The starting design is a nanobody (VHH) directed at a DUF4440 domain-containing protein from Alphaproteobacteria.

Target sequence: MDDNDAWRNERRLWLEGSDPYRELLDEDCIMAFPAPVGLLRGRSVIIRSLQGIPRWEHLTISEKVMSRIGENFIVLGYLAEARRAEGGPYAACCTSTYHGVGADWKLIQHQHTPVD

Starting design: QVQLQESGGGLVQPGSSLRLSCAASGFTFDDYFMAWVRQAPGKGPEWVSSIIFDDSFIWYATSVKGRFSISRDNPSKTLYLQMNSLRPEDSAVYYCARFRFKFGVVDIDYRGQGTQVTVSS

Backbone model:
Amino acid sequence: MDDNDAWRNERRLWLEGSDPYRELLDEDCIMAFPAPVGLLRGRSVIIRSLQGIPRWEHLTISEKVMSRIGENFIVLGYLAEARRAEGGPYAACCTSTYHGVGADWKLIQHQHTPVD
Amino acid sequence: QVQLQESGGGLVQPGSSLRLSCAASGFTFDDYFMAWVRQAPGKGPEWVSSIIFDDSFIWYATSVKGRFSISRDNPSKTLYLQMNSLRPEDSAVYYCARFRFKFGVVDIDYRGQGTQVTVSS
């Protein structure tokens, strides 16, 4: 997975609803969020939590950093600034970890640290 | 019409236990994350504990961990909070709340009227 593909996949997880989650999430993916959510573990739990939720309409990704470990791990770090049609702006520092075996890349970790 | 009705509060001595209940109606209870939030006089709301769709993920505020236990019974559409070893600083109005994760934003979209818990020293 090249750098542009990784950032494209990351944007899809914000903008395209549940379809990229079915394609990209590892079965045992862990996501961490501030209280009251906490930890979500597992693709099916994460997808269930998205049902009926409005997708983000606007997203700016900045402060982009990437770490690669061998040929099998990509870690993304970024500042997300997003908004929905209804509601105020949202901003968070995020990380995502992708694990690859050959051409098969799956998200194994994601987190938000909201910023003021 | 969404309804959350808390009960089980009261006036108790330090070290006592109370069990709060929250009866839910007017929505698909199983599809919501549930939480207890408390508010002491002159303070902002404080998150106490959360439970996702079932009991597979439960999270507590550090101040109550080890003393409080959240649970839910989806068939009866009821949320519970078992509060043990109560302290004066636990005195607050306790609210049952439902929420859905909006993937980065969590809005409590409904909460009940609350039940008063008073722990007198």

All structures and outcomes here come from computational prediction, and none is measured in an experiment. Residues are numbered sequentially along each chain, not by an antibody scheme.

All three binding loops meet the target. In CDR1, Asp30 and Asp31 engage target Arg48. In CDR2, Ser50 hydrogen-bonds to the backbone of target Pro36, while Phe53, Phe57 and Trp59 provide aromatic packing. CDR3 sets Phe101 and Phe103 against a hydrophobic surface around target Phe33. This design is the first reference, and each trial is built on and compared with the reference current at that point.

## Trial 1

Phe33Tyr + Ile52Leu + Phe103Asn + Gly104Pro changes two packing residues and two marginal ones. Binder Phe33 rests on target Leu40, and Phe103 on target Phe33 and Leu50. Following these mutations, predicted binding is greatly reduced, and the binder cannot be placed reliably. Losing a hydrophobic ring and stiffening CDR3 with proline are plausible causes, though neither is isolated.

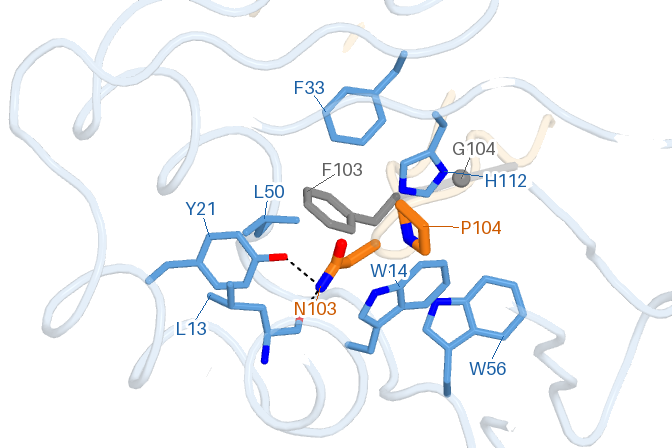
Phe103Asn and Gly104Pro near target Trp14, Phe33 and Leu50, with old side chains gray, new ones orange and target residues blue. Here and below, any dashes link polar atoms that lie close in one sampled model; the description keeps to bonds found in a majority of the models.

## Trial 2

Asp31Tyr + Phe33Leu + Trp59Pro + Phe99Ser alters, in order, a salt bridge to target Arg48, packing on target Leu40, packing on target Ala35 and light contact with target Pro36 and Val37. The variant's predicted affinity decreases. No dependable pose emerges, but proline at 59 may both remove a broad packing surface and distort the backbone.

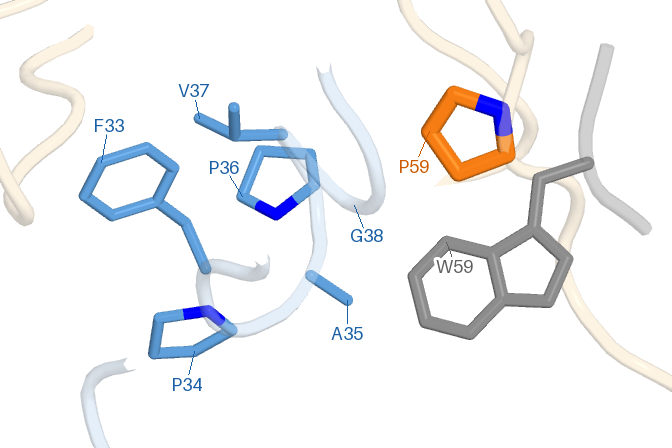
Trp59Pro beside target residues Phe33 to Gly38.

## Trial 3

Phe33Ile + Gly104Asn + Val105Ala replaces the ring on target Leu40 and two CDR3 residues that graze target Tyr90. What happens to predicted binding is that it goes down. The binding geometry is uncertain, so contacts cannot explain the loss or assign it to one mutation.

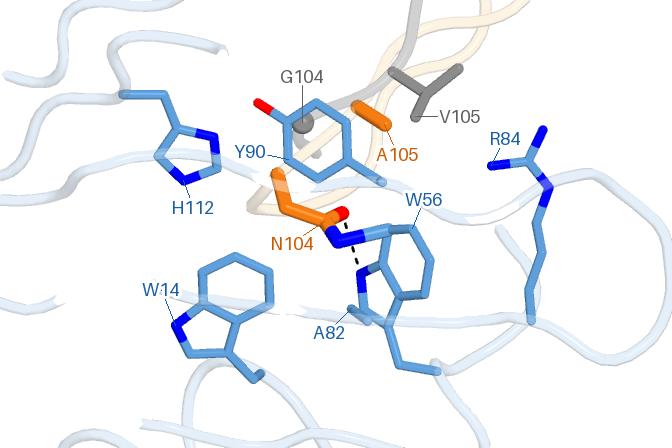
Gly104Asn and Val105Ala near target Trp56, Arg84 and Tyr90.

## Trial 4

Phe53Leu + Phe103Pro + Gly104His + Val106Ala affects both CDR2 and CDR3. Phe53 lies on target Arg48 and Ser49, Phe103 on target Phe33 and Leu50, and Val106 on target Pro36. Following these mutations, modelled binding is sharply reduced, with no well-defined complex. Shrinking several hydrophobic side chains together probably removes too much packing.

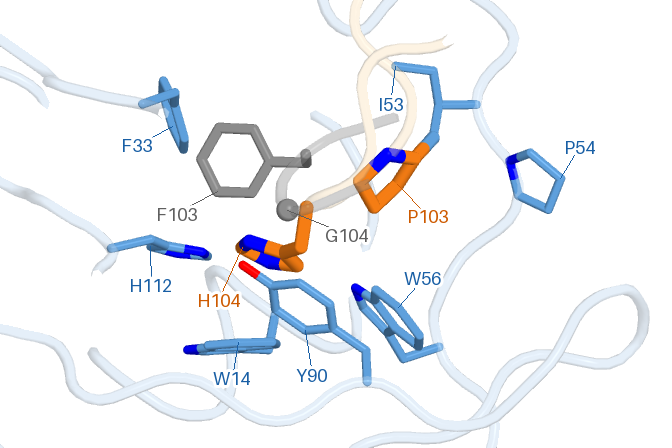
Phe103Pro and Gly104His near target Trp14, Phe33 and Trp56.

## Trial 5

Arg100Lys changes a CDR3 residue that leans on target Ile53 and hydrogen-bonds to the backbone of target Gln51. The variant's predicted affinity is maintained, and the reference stays. Lysine keeps the packing but loses the hydrogen bond, which suggests that this bond contributes little.

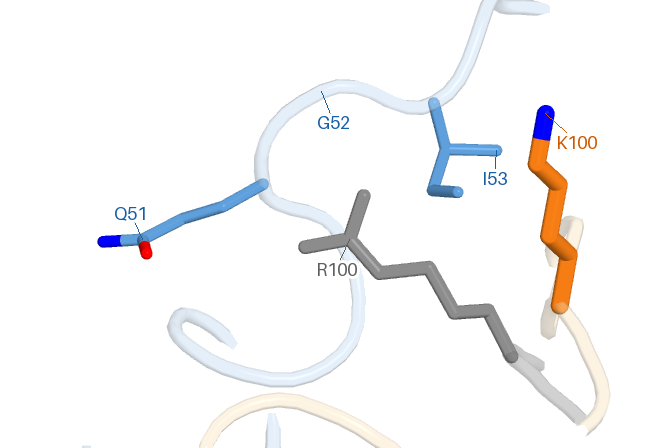
Arg100Lys beside target Gln51, Gly52 and Ile53.

## Trial 6

Asp31Glu lengthens the CDR1 side chain that forms a salt bridge with target Arg48. With this mutation, computed binding stays put, and Asp31 is retained. Glutamate makes no consistent target contact, so the salt bridge appears dispensable, as solvent-exposed ion pairs often are.

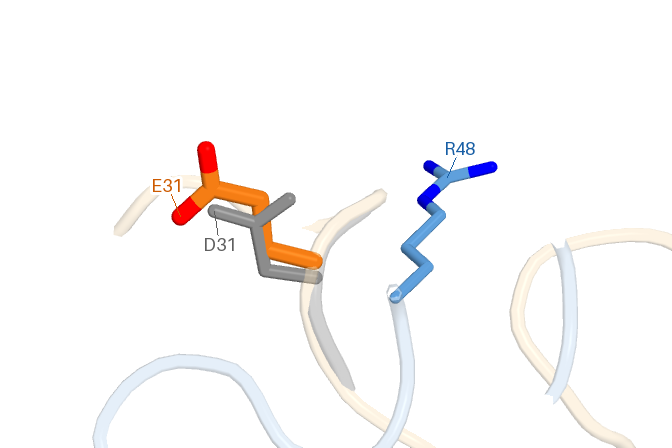
Asp31Glu with target Arg48.

## Trial 7

Ile52Leu reshapes a CDR2 residue that only brushes target Leu40 and Val45. Following the mutation, predicted binding is essentially unaltered, and the change is not kept. Leucine sits just as lightly on target Leu39 and Leu40, consistent with a peripheral role. Binder Phe103 adds contacts with target Trp14 and His112, without evident benefit.

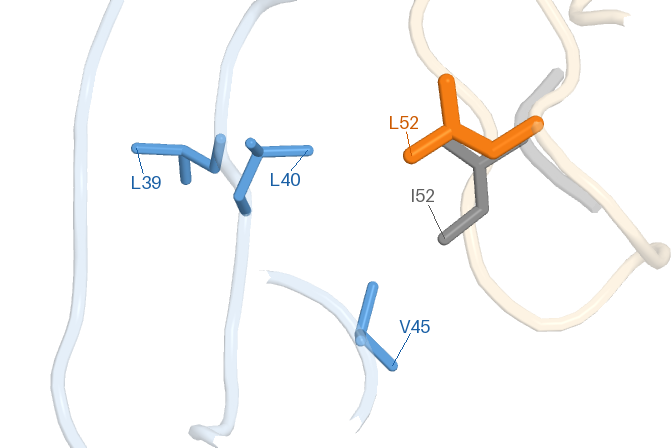
Ile52Leu near target Leu39, Leu40 and Val45.

## Trial 8

Ile52Val + Gly104Asp + Val105Gly changes lightly engaged residues: Ile52 near target Leu40, Gly104 near target Tyr90 and His112, and Val105 near target Arg84 and Tyr90. The variant's modelled affinity decreases, and its placement is unresolved. Positions 104 and 105 may help shape CDR3 even though they touch little.

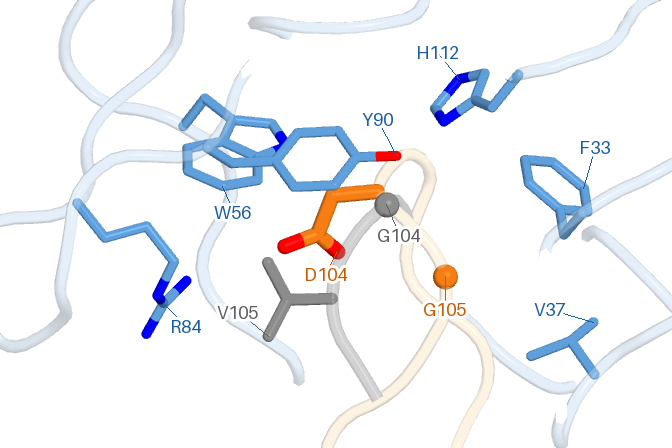
Gly104Asp and Val105Gly near target Arg84, Tyr90 and His112.

## Trial 9

Val106Thr exchanges a methyl group for a hydroxyl in a CDR3 residue resting on target Pro36. What happens to predicted binding is that it goes up substantially, and this variant becomes the reference. Thr106 lies against target Val37, binder Phe101 gains target Ser49 and Leu50, and binder Phe103 trades target Leu50 for Leu13. Threonine forms no hydrogen bond to the target, so the gain may come from better seating of the loop's aromatic rings.

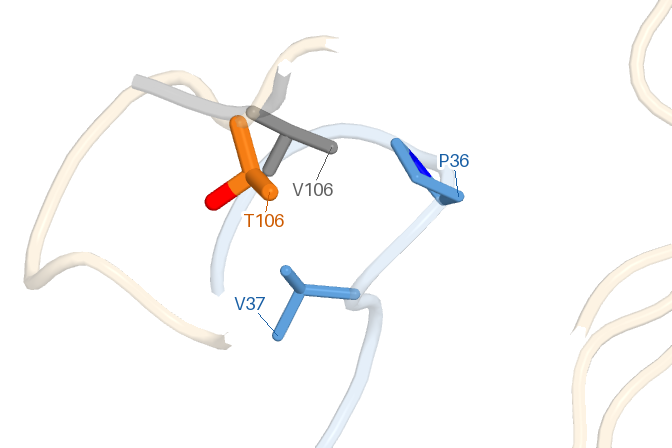
Val106Thr beside target Pro36 and Val37.

## Trial 10

Phe33Leu replaces the CDR1 ring that now contacts target Leu40 and Ser49. Following this single mutation, predicted binding is greatly reduced. Leucine only skims target Val37, and binder Phe99 and Arg100 also lose contacts. A new salt bridge from binder Asp107 to target Arg84 does not compensate. The ring probably both fills space at the interface and supports CDR3.

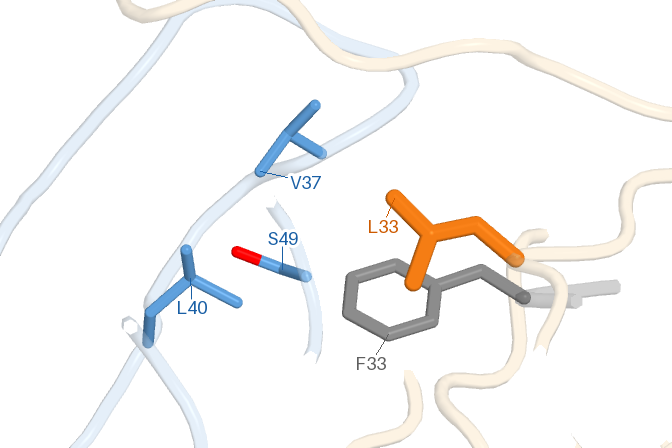
Phe33Leu near target Val37, Leu40 and Ser49.

## Trial 11

Phe99Leu + Phe103Tyr + Ile108Tyr lies wholly in CDR3. Phe99 covers target Pro36 and Val37, and Ile108 just reaches that proline. Phe103 occupies a pocket lined by target Leu13, Trp14, Tyr21, Met31, Phe33, His110 and His112. The variant's predicted affinity increases, making it the reference.

Tyr103 stays in the pocket and hydrogen-bonds to target His110, while Leu99 and Tyr108 both contact target Pro36. Binder Trp59 gains a hydrogen bond to the backbone of target Leu39. Aromatic rings stack well on proline, so Tyr108 may contribute, but the individual effects are not separated.

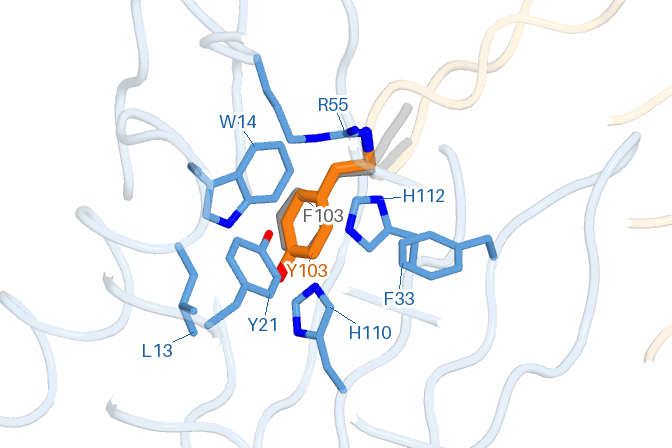
Phe103Tyr among target Trp14, Tyr21, Phe33 and His110.

## Trial 12

Asp31Tyr + Phe33Pro + Arg100Lys + Tyr103Phe changes residues that lightly touch target Arg48 and Ile53, the CDR1 ring on target Val37 and Ser49, and the pocket tyrosine. With these mutations, computed binding goes down steeply. Pro33 has no stable contact, Phe103 cannot hydrogen-bond to target His110, and binder Trp59 loses much of its hold. The missing ring at 33 is a likely cause, given trial 10.

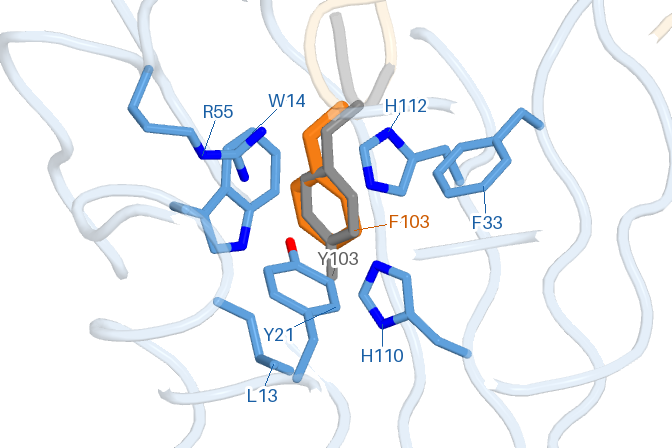
Tyr103Phe among target Leu13, Trp14, Tyr21 and His110.

## Trial 13

Leu99Gly + Tyr103Phe + Tyr108Phe alters the pocket residue and two side chains on target Pro36. Following these mutations, modelled binding is strongly reduced. Both phenylalanines remain packed, although the hydrogen bond to target His110 is gone. Gly99 makes no lasting contact, and binder Trp59 and Thr106 lose interactions. Glycine may leave a cavity and loosen the base of CDR3.

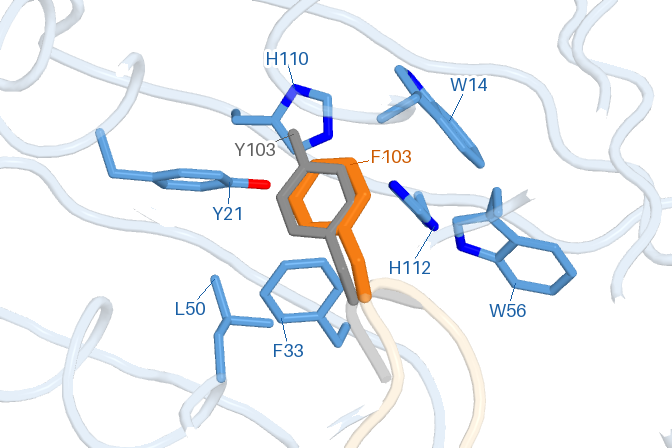
Tyr103Phe among target Trp14, Phe33, Leu50 and Trp56.

## Trial 14

Asp30Asn + Ser50Lys + Tyr103Arg changes the residues hydrogen-bonded to target Arg48 and Pro36, along with the pocket tyrosine. The variant's predicted affinity decreases markedly, and no reliable pose is found. Burying arginine in a largely hydrophobic pocket would be costly, and lysine may not fit the space serine occupies.

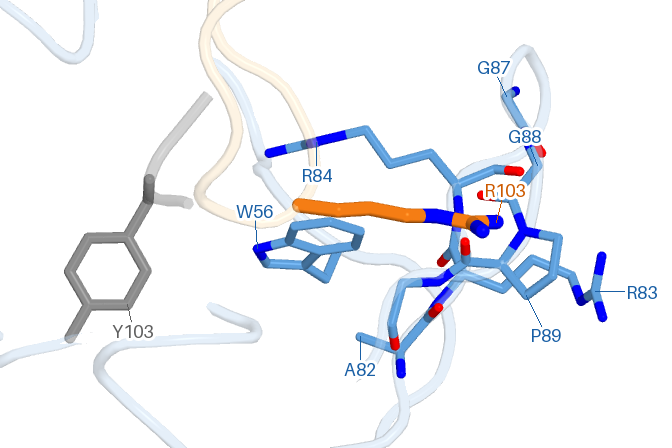
Tyr103Arg, with the variant laid onto the earlier design's pose, near target Trp56, Arg84 and Tyr90.

## Trial 15

Tyr32Phe + Phe53Asp + Phe57Tyr + Gly104Val spans all three loops. Phe53 lies on target Val45 and Arg48, and Phe57 along target Leu39 to Arg41 and Val45. Gly104 touches the target lightly and Tyr32 has no regular contact. What happens to predicted binding is that it falls a long way.

The loss comes despite salt bridges from binder Asp53 and Asp54 to target Arg48 and a hydrogen bond from Tyr57 to the backbone of target Arg41. These polar gains may not repay the lost ring, or Val104, now against target Trp56 and Tyr90, may strain CDR3.

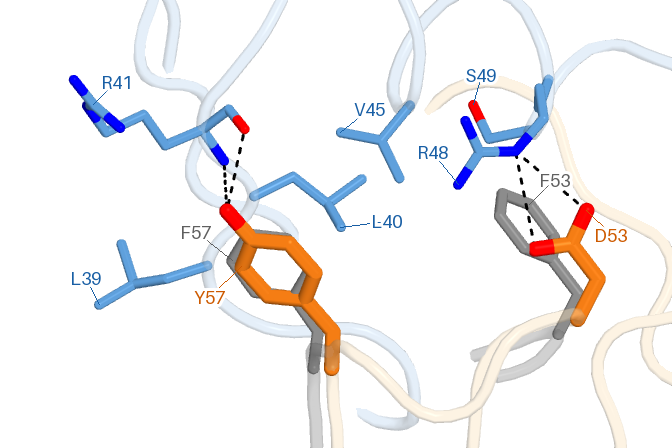
Phe57Tyr and Phe53Asp near target Leu39, Arg41, Val45 and Arg48.

## Trial 16

Ser50Met + Lys102Leu + Gly104Ile replaces the serine bonded to the backbone of target Pro36, a lysine against the like-charged target Arg84, and the glycine near target Tyr90. Following these mutations, computed binding is greatly reduced, and the pose is uncertain. Crowding at 50 and 104, with loss of the serine hydroxyl, plausibly outweighs any relief of charge repulsion.

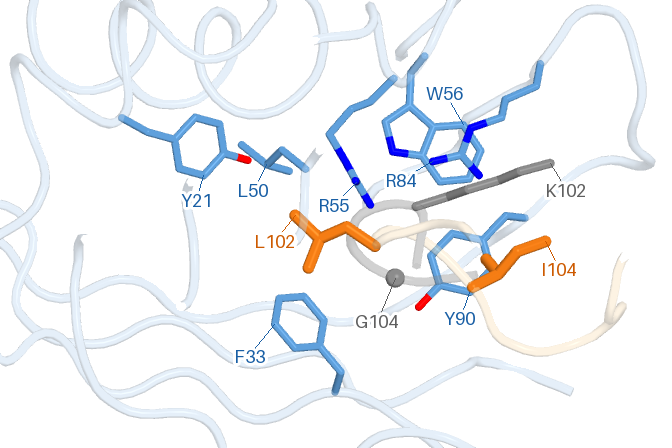
Lys102Leu and Gly104Ile, with the variant laid onto the earlier design's pose, near target Trp56, Arg84 and Tyr90.

## Trial 17

Asp30Tyr + Phe33Gln + Lys102Gln changes the residue whose backbone bonds to target Arg48, the ring on target Val37 and Ser49, and the lysine beside target Arg84. The variant's predicted affinity decreases sharply. Tyr30 keeps the backbone bond, and Gln102 hydrogen-bonds to target Pro54 and Arg84. However, Gln33 makes only glancing contact, and binder Phe57 loses target Leu40 and Arg41. Removal of binder Phe33 is again the likeliest explanation.

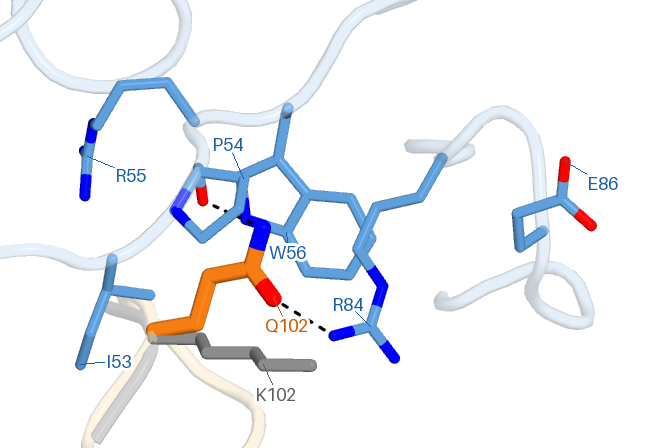
Lys102Gln near target Ile53, Pro54 and Arg84.

## Trial 18

Ile58Lys + Leu99Phe + Arg100Met + Tyr103Phe changes a CDR2 residue outside the interface and three in CDR3. Leu99 rests on target Pro36, Arg100 grazes target Ile53, and Tyr103 fills the pocket. With these mutations, predicted binding goes up, and the variant becomes the reference.

Phe99 spans target Pro36 and Val37, Met100 settles on target Ile53, and Lys58 makes no persistent contact. Phe103 holds the pocket without the hydrogen bond to target His110, so that bond appears unnecessary. Better nonpolar packing at 99 and 100 is a reasonable but unisolated explanation.

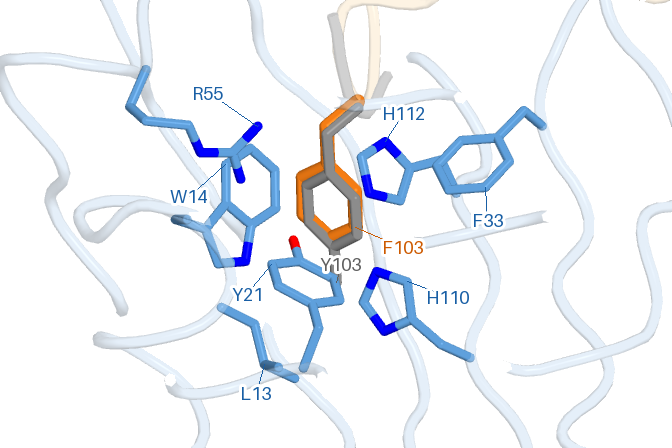
Tyr103Phe among target Leu13, Trp14, Phe33 and His112.

## Trial 19

Phe57Asp + Phe101Gln + Phe103Val + Gly104Tyr replaces the CDR2 ring along target Leu39 to Arg41, the CDR3 ring among target Phe33, Val37, Leu40 and Leu50, the pocket ring and its neighbouring glycine. Following these mutations, modelled binding is severely reduced, leaving no trustworthy pose. Polar or smaller side chains probably cannot cover these hydrophobic surfaces.

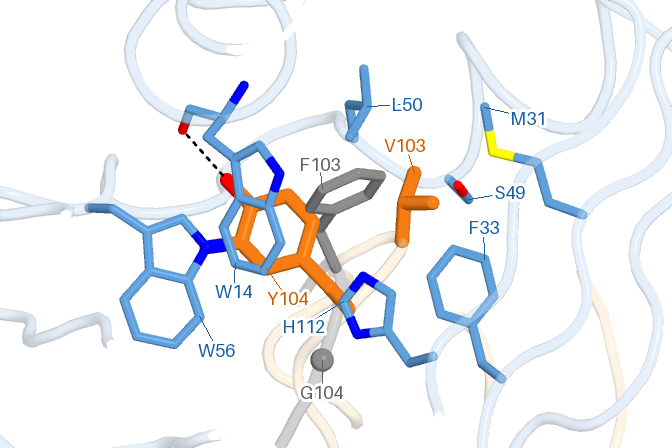
Phe103Val and Gly104Tyr near target Trp14, Met31, Phe33 and Trp56.

## Resulting design and target preferences

The best design is the trial 18 variant, predicted to bind far better than the start and with a confidently modelled interface. It carries Ile58Lys + Arg100Met + Val106Thr + Ile108Tyr, as positions 99 and 103 have returned to phenylalanine.

Final design: QVQLQESGGGLVQPGSSLRLSCAASGFTFDDYFMAWVRQAPGKGPEWVSSIIFDDSFKWYATSVKGRFSISRDNPSKTLYLQMNSLRPEDSAVYYCARFMFKFGVTDYDYRGQGTQVTVSS

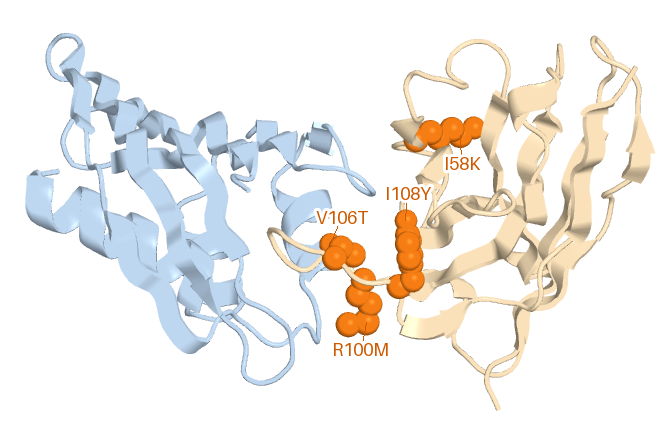
The final complex, with the target pale blue, the binder pale orange and side chains that differ from the start as orange spheres.

The predictions favor a largely aromatic binding surface. In CDR3, this means phenylalanine or tyrosine at 103 for the pocket around target Trp14, Tyr21 and Phe33, with Phe101 on the adjacent hydrophobic patch. Binder Trp47, Ser50, Phe99, Thr106 and Tyr108 surround target Pro36, and Met100 covers target Ile53. Threonine at 106 is the only gain traced to a single mutation. Outside CDR3, the predictions favor keeping binder Phe33, with Phe53, Phe57 and Trp59 spread over the target surface between Val37 and Ser49.

They disfavor replacing binder Phe33, placing a nonaromatic residue at 103, or enlarging Ser50 or Gly104, although only position 33 is tested alone. Salt bridges to target Arg48 appear to add little, so the predictions argue against giving up ring packing for extra polar contacts.